Interface mutations in an antibody Fv against mouse macrophage migration inhibitory factor

The target is mouse macrophage migration inhibitory factor: PMFIVNTNVPRASVPEGFLSELTQQLAQATGKPAQYIAVHVVPDQLMTFSGTNDPCALCSLHSIGKIGGAQNRNYSKLLCGLLSDRLHISPDRVYINYYDMNAANVGWNGSTFA

The starting Fv, numbered sequentially along each chain: VH: QVQLVQSGAEVKKPGASVKVSCKASGYTSDYYEINWVRQAPRQGLEWMGMITLNGGITRYAQKFKDRVTMTRDTSTSTVYMELSSLRSEDTAVYYCARTDFESQIYAPQYWGQGTLVTVSS VL: DIVMTQTPLSLSVTPGQPASISCRSSESLLDFDGDNFLYWYLHKPGQPPQLLIYLGSKRLSGVPDRFSGSGSGTDFTLKISRVEAEDVGVYYCMQSEEEPLTFGGGTKVEIK

The two are predicted to dock like this:
């Protein structure tokens, strides 16, 4: 799985260990091994949400399977909670797009997961 | 073992509020939600809403949205459910019920013992 | 809201005989991964509800193997192969496909 956060929160506000915490929690929540999880946090971005510059985030989670209605609600609670507690972003200023990937469309280590 | 312990029974008059606590103990992380489910006499189970321990995110069933407030205290692993403007039909046993984000069950697994709230004149 | 309909409303069963409880949802509970977001709980007198079966057919650790769940989409069944005295109580199906979480009306199981 691949999790990406784009945020207007300053880089200095991203706590030490945030990426490691995201990796561990996503491994536990998806049941995927941590070694196959990639996390990318992109701070200092020019963004608005509801027409204001208050802290916000636009995120995506790509996974081969483990994407579904109840699963995604679980991820939204987990991830919005982390963004709130660690980056001080209100949950109502976060969008997370979920993508269920075909294994043939994910490359790694010179091959695909097909 | 995860254990949920709720506050004791309450007797209230119509129009009052009640606040029920639910304290989690055992070997656990903070990455879970507490659901509140009630059962009126001779009735089925009714979901009221949830709060996450990490992040304090709340979602309420539409029926209760204007009367329920859920809060948490992460230092004591305790959540609270407050129901205001009580009516006689709010007489019920109120349960807290825990869903762990890591379990991949996606539904409450651990339940508190229940708290009887009686609303009478 | 997803409406959950259980039948029968009650069962009176001779000890050692099988029991079967039906649950129907107003919308499909099947997710993209092929899991059904359908759950079976037992509510014994004086105890909180107890989760027995999750994701349609998976037995929670510690639940006796005489309990089994089956079905998919909108039609689900809980079976008890040999009812014992400790199985007495009200059985509820519940869905978590969408909020609000909703429960069936319950099926009371008694020993005759």

All structures and binding changes here are computed predictions, not measurements.

1. Heavy-chain Tyr106→Phe leaves computed binding about level with the starting design, which remains the reference. The CDR-H3 tyrosine rests against target Ala70, Gln71 and Asn74, and phenylalanine keeps the latter two contacts. Nearby, heavy-chain Gln104 gains a hydrogen bond to the backbone of target Ala29. The tyrosine hydroxyl appears dispensable.

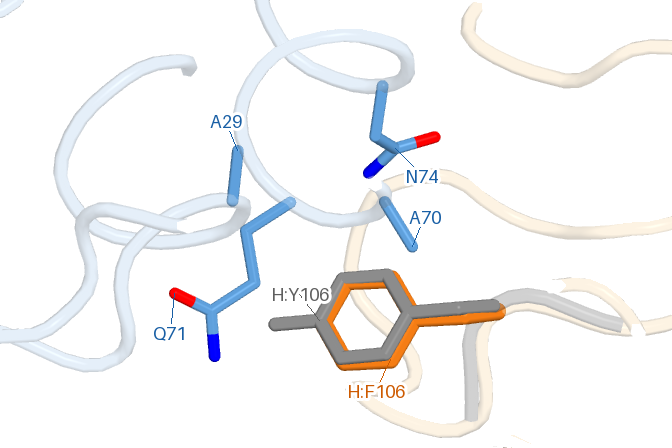
Heavy-chain Tyr106→Phe, with the old side chain gray, the new one orange, and target Ala29, Ala70, Gln71 and Asn74 blue. Throughout, dashed lines are the polar contacts of just the one model drawn; the discussion ignores those that don't recur across predictions.

2. With heavy-chain Phe101→Leu, computed binding goes down sharply. In the reference, this CDR-H3 ring lies against target helix residues Asn74, Lys77 and Leu78, while its backbone hydrogen-bonds to Asn74. The candidate has no reliable docked position, so its contacts cannot explain the drop. Phenylalanine stays.

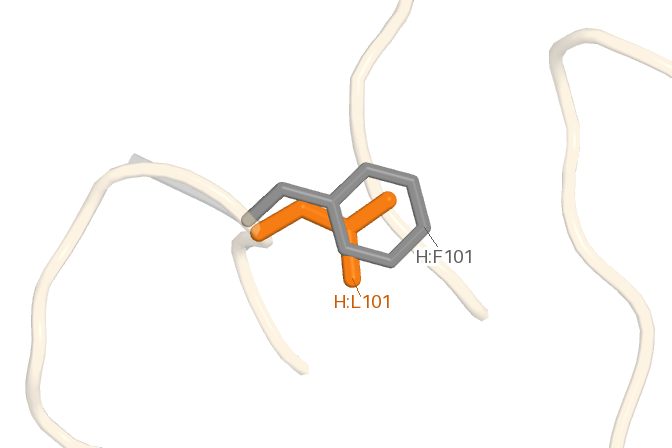
Heavy-chain Phe101→Leu, with the reference overlaid on the candidate's pose.

3. Combining heavy-chain Phe101→Val with light-chain Glu97→Trp gives a candidate that is far inferior by the score, and neither mutation is kept. Light-chain Glu97, in CDR-L3, normally bonds to target Arg73 through its backbone, but the mutated Fv cannot be placed with confidence. Valine may cover too little of the helix, or tryptophan may be too bulky; the two effects cannot be separated.

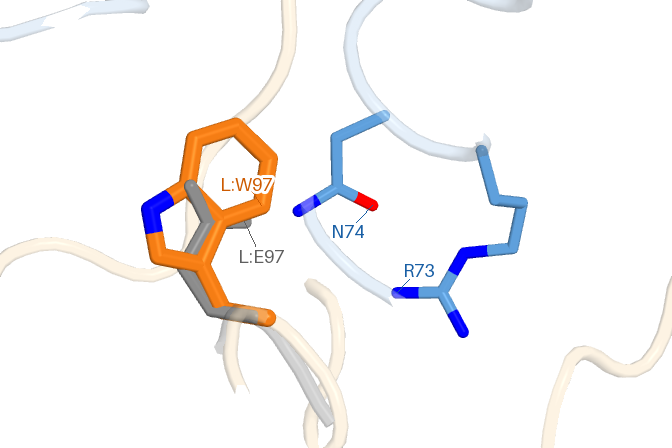
Light-chain Glu97→Trp near target Arg73 and Asn74, with the reference overlaid on the candidate's pose.

4. Heavy-chain Ile57→Val is expected to hurt badly and is dropped. The CDR-H2 isoleucine touches target Lys77, Cys80 and Pro91, whereas the valine candidate has an uncertain binding geometry. Valine is only one carbon smaller, so reach into this patch may matter, although no dependable structure confirms that.

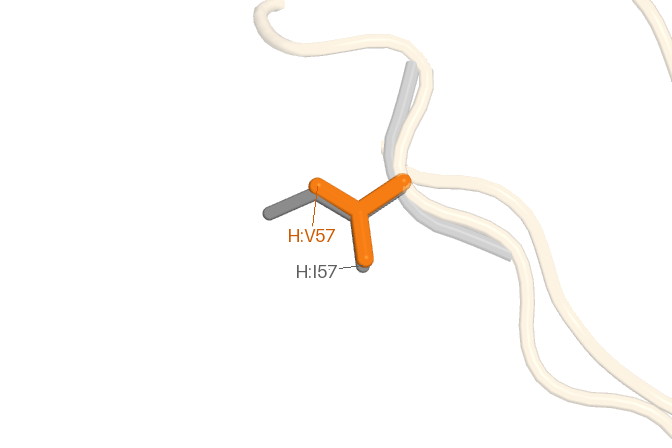
Heavy-chain Ile57→Val, with the reference superimposed on the candidate.

5. Heavy-chain Ile57→Asp together with light-chain Asp35→Gln sends computed binding far down, leaving the reference unchanged. Light-chain Asp35, in CDR-L1, has no consistent target contact to begin with, and no trustworthy complex emerges for the pair. A carboxylate would plausibly suit the isoleucine's nonpolar contacts poorly, but the light-chain mutation could also contribute.

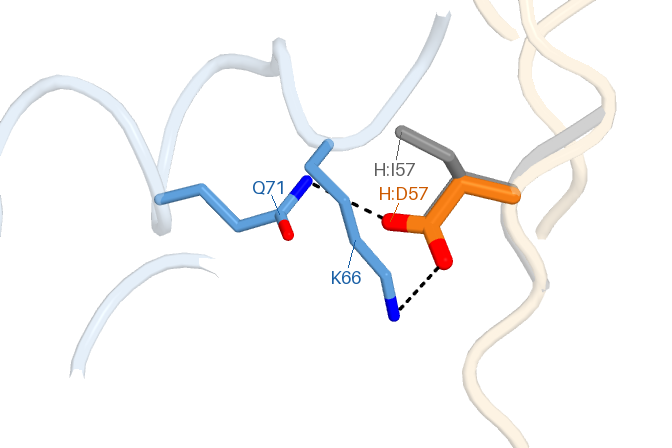
Heavy-chain Ile57→Asp near target Lys66 and Gln71, with the reference superimposed on the candidate.

6. Light-chain Phe32→Lys is expected to help slightly, and this candidate becomes the reference. The CDR-L1 phenylalanine sits against target loop residue Gly68, while lysine just grazes target Asp100. A positive charge may be useful here because light-chain Asp33 also lies close to that acidic residue, where the like charges would repel.

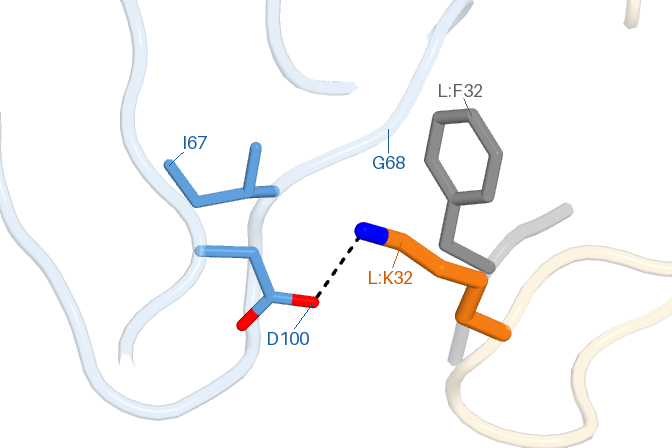
Light-chain Phe32→Lys beside target Ile67, Gly68 and Asp100.

7. Heavy-chain Phe101→Leu plus light-chain Lys32→Ser scores about the same as the reference and is not carried forward. Leucine preserves the backbone hydrogen bond to target Asn74 and the packing against Asn74, Lys77 and Leu78. Serine only brushes target Ile67 and Asp100, and new hydrogen bonds appear elsewhere, including one from light-chain Asp33 to target Gln71. The contrast with candidate 2 suggests that leucine's effect depends on the rest of the Fv.

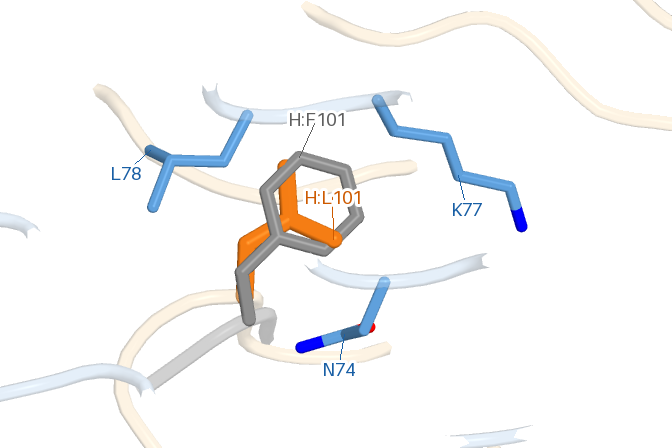
Heavy-chain Phe101→Leu against target Asn74, Lys77 and Leu78.

8. Computed binding goes up with heavy-chain Glu102→Thr, which joins the reference. Glutamate at this CDR-H3 position contacts target Gln28, while threonine lies against both Gln28 and Ala29. A compact, neutral side chain may fit this uncharged stretch of helix better. Contacts shift elsewhere too: heavy-chain Tyr31 leaves target Glu21 and Gln25 to touch Gly81 and hydrogen-bond to Asp85, so the benefit may not be purely local.

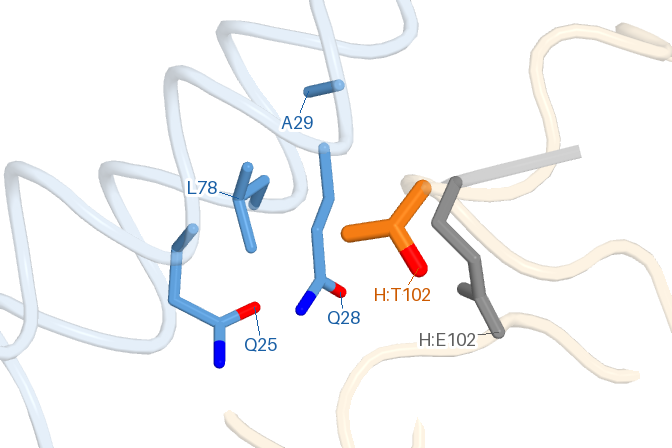
Heavy-chain Glu102→Thr among target Gln25, Gln28, Ala29 and Leu78.

9. Heavy-chain Phe101→Leu, alone on the updated reference, makes little difference to the score. Leucine again retains the ring's partners, target Asn74, Lys77 and Leu78, along with the backbone hydrogen bond, while heavy-chain Tyr31 returns to target Glu21 and Gln25. Phenylalanine stays, though an aromatic ring seems unnecessary in this background. The contacts do not explain why the starting design is so much more sensitive.

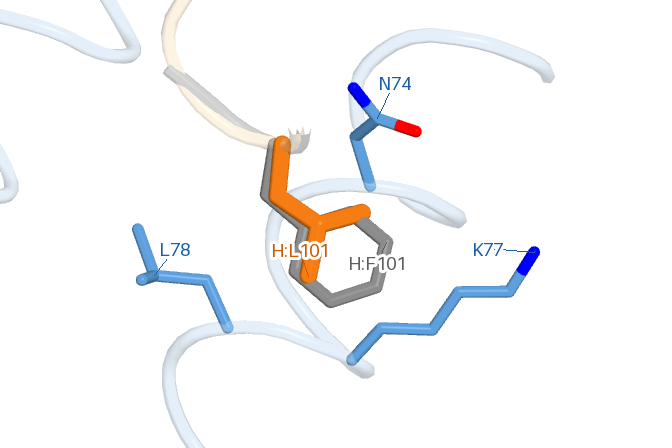
Heavy-chain Phe101→Leu beside target Asn74, Lys77 and Leu78.

10. Pairing heavy-chain Tyr106→Phe with light-chain Glu97→Asp leaves computed binding essentially unchanged, and the reference stands. The phenyl ring still meets target Gln71 and Asn74. Aspartate keeps the hydrogen bond to target Arg73, as is reasonable for a bond made by the backbone. Light-chain Lys32 loses the salt bridge to target Asp100 that it makes in the current reference, and heavy-chain Asn54 loses contact with target Asp85, without an evident net cost.

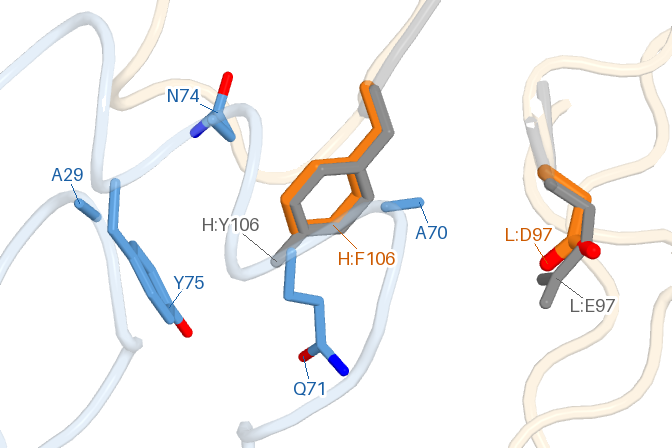
Heavy-chain Tyr106→Phe and light-chain Glu97→Asp, with target Ala29, Ala70, Gln71, Asn74 and Tyr75.

11. The candidate carrying heavy-chain Phe101→Leu and heavy-chain Thr102→Ile roughly ties with the reference and is set aside. Leucine keeps its packing but gives up the backbone hydrogen bond to target Asn74. Isoleucine holds on to target Gln28 and Ala29 and also reaches Leu78. The added nonpolar contact may offset the lost bond, and threonine's hydroxyl does not look essential.

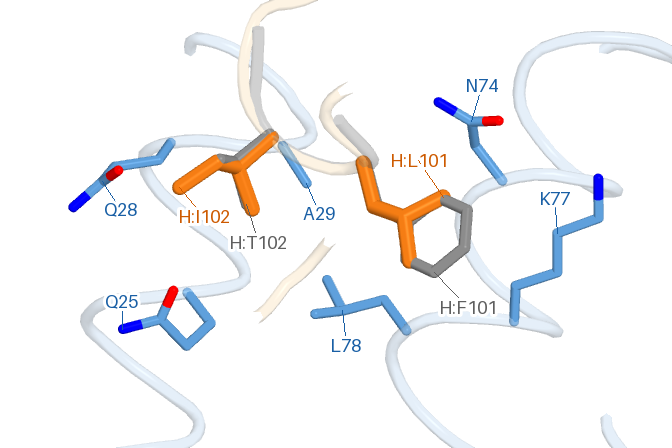
Heavy-chain Phe101→Leu and Thr102→Ile, with target Gln28, Ala29, Asn74, Lys77 and Leu78.

12. Light-chain Glu99→His is inferior by the score, so glutamate stays. This CDR-L3 glutamate leans on target Arg73 and forms a salt bridge with Lys77. Histidine keeps the Arg73 contact but has no negative charge to pair with the lysine. Heavy-chain Met50 also loses target Lys77, and heavy-chain Phe101 loses target Asn74, suggesting that the salt bridge helps seat neighboring residues on the helix.

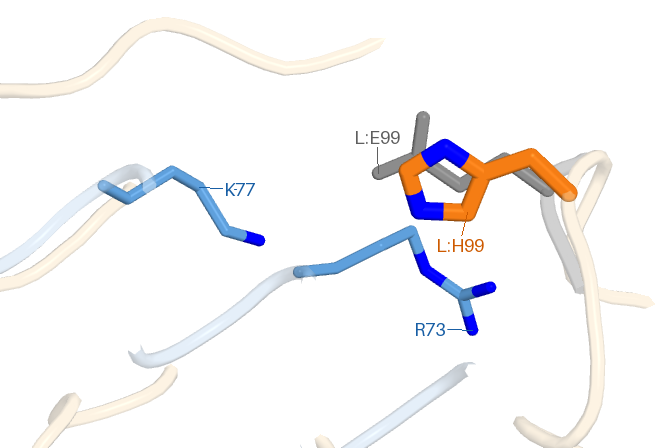
Light-chain Glu99→His next to target Arg73 and Lys77.

13. Heavy-chain Asn54→Lys with heavy-chain Thr99→Val is superior by the score, and both enter the reference. In CDR-H2, asparagine touches and hydrogen-bonds to target Asp85; lysine makes a salt bridge with it and also lies against Gly81. Heavy-chain position 99, in CDR-H3, has no persistent target contact as either residue. The charge pair is the visible explanation, but valine could influence the loop's shape, so the credit belongs to the pair.

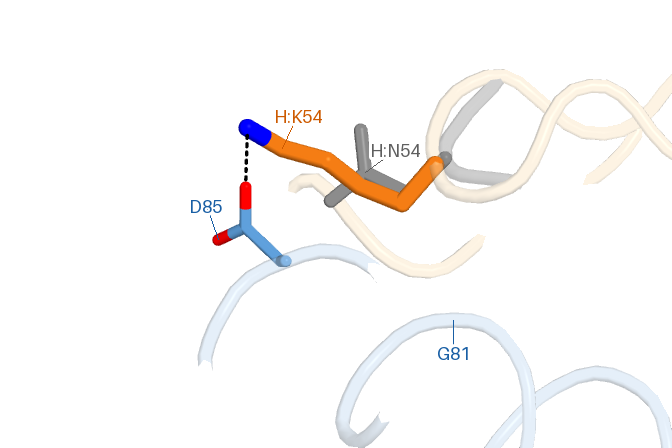
Heavy-chain Asn54→Lys beside target Gly81 and Asp85.

14. Heavy-chain Gly55→Asn brings computed binding down and is not kept. The CDR-H2 glycine only skims target Gly81, Ser84 and Pro91, while asparagine hydrogen-bonds to Ser84 and the backbone of Cys80. However, heavy-chain Tyr31 loses its bond to target Asp85, heavy-chain Lys54 its contact with target Gly81, and heavy-chain Phe101 its packing against target Asn74. Making room for a side chain here may disturb more than the new bonds repay.

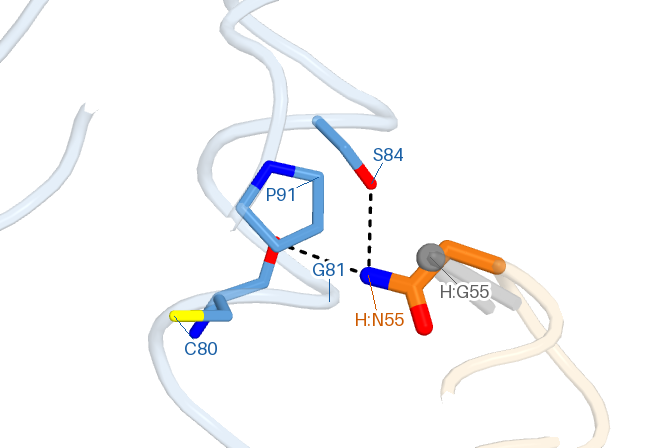
Heavy-chain Gly55→Asn among target Cys80, Gly81, Ser84 and Pro91.

Candidate 13 is the best overall, with a confidently modelled interface and computed binding far above the start. It carries light-chain Phe32→Lys and heavy-chain Asn54→Lys, Thr99→Val and Glu102→Thr.

Its sequence: VH: QVQLVQSGAEVKKPGASVKVSCKASGYTSDYYEINWVRQAPRQGLEWMGMITLKGGITRYAQKFKDRVTMTRDTSTSTVYMELSSLRSEDTAVYYCARVDFTSQIYAPQYWGQGTLVTVSS VL: DIVMTQTPLSLSVTPGQPASISCRSSESLLDKDGDNFLYWYLHKPGQPPQLLIYLGSKRLSGVPDRFSGSGSGTDFTLKISRVEAEDVGVYYCMQSEEEPLTFGGGTKVEIK

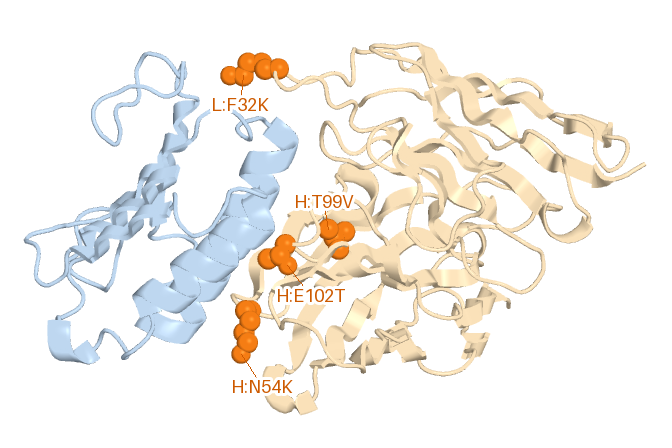
The final complex, with the target pale blue, the Fv pale orange and side chains that differ from the start as orange spheres.

The predictions favor a binder that matches the charges along the target helix bearing Arg73, Lys77 and Asp85. Heavy-chain Glu33 and light-chain Glu99 supply acids for target Lys77, while heavy-chain Lys54 and Tyr31 meet target Asp85 with a positive charge and a hydrogen bond. The backbones of light-chain Ser96 and Glu97 hold target Arg73. Away from the helix, light-chain Lys32 near target Asp100 is slightly preferred to phenylalanine, though serine scores similarly in a paired mutation.

For packing, they favor isoleucine at heavy-chain 57, against target Pro91, and a sizeable hydrophobic residue at heavy-chain 101, over target Asn74, Lys77 and Leu78. Phenylalanine is the safer choice there, since leucine is tolerated only in some backgrounds. Heavy-chain 102 does better with a neutral side chain facing target Gln28 and Ala29, and heavy-chain 106 accepts tyrosine or phenylalanine. The predictions argue against shortening or charging heavy-chain Ile57, removing the acid at light-chain 99, or replacing heavy-chain Gly55 with asparagine, despite the hydrogen bonds it adds.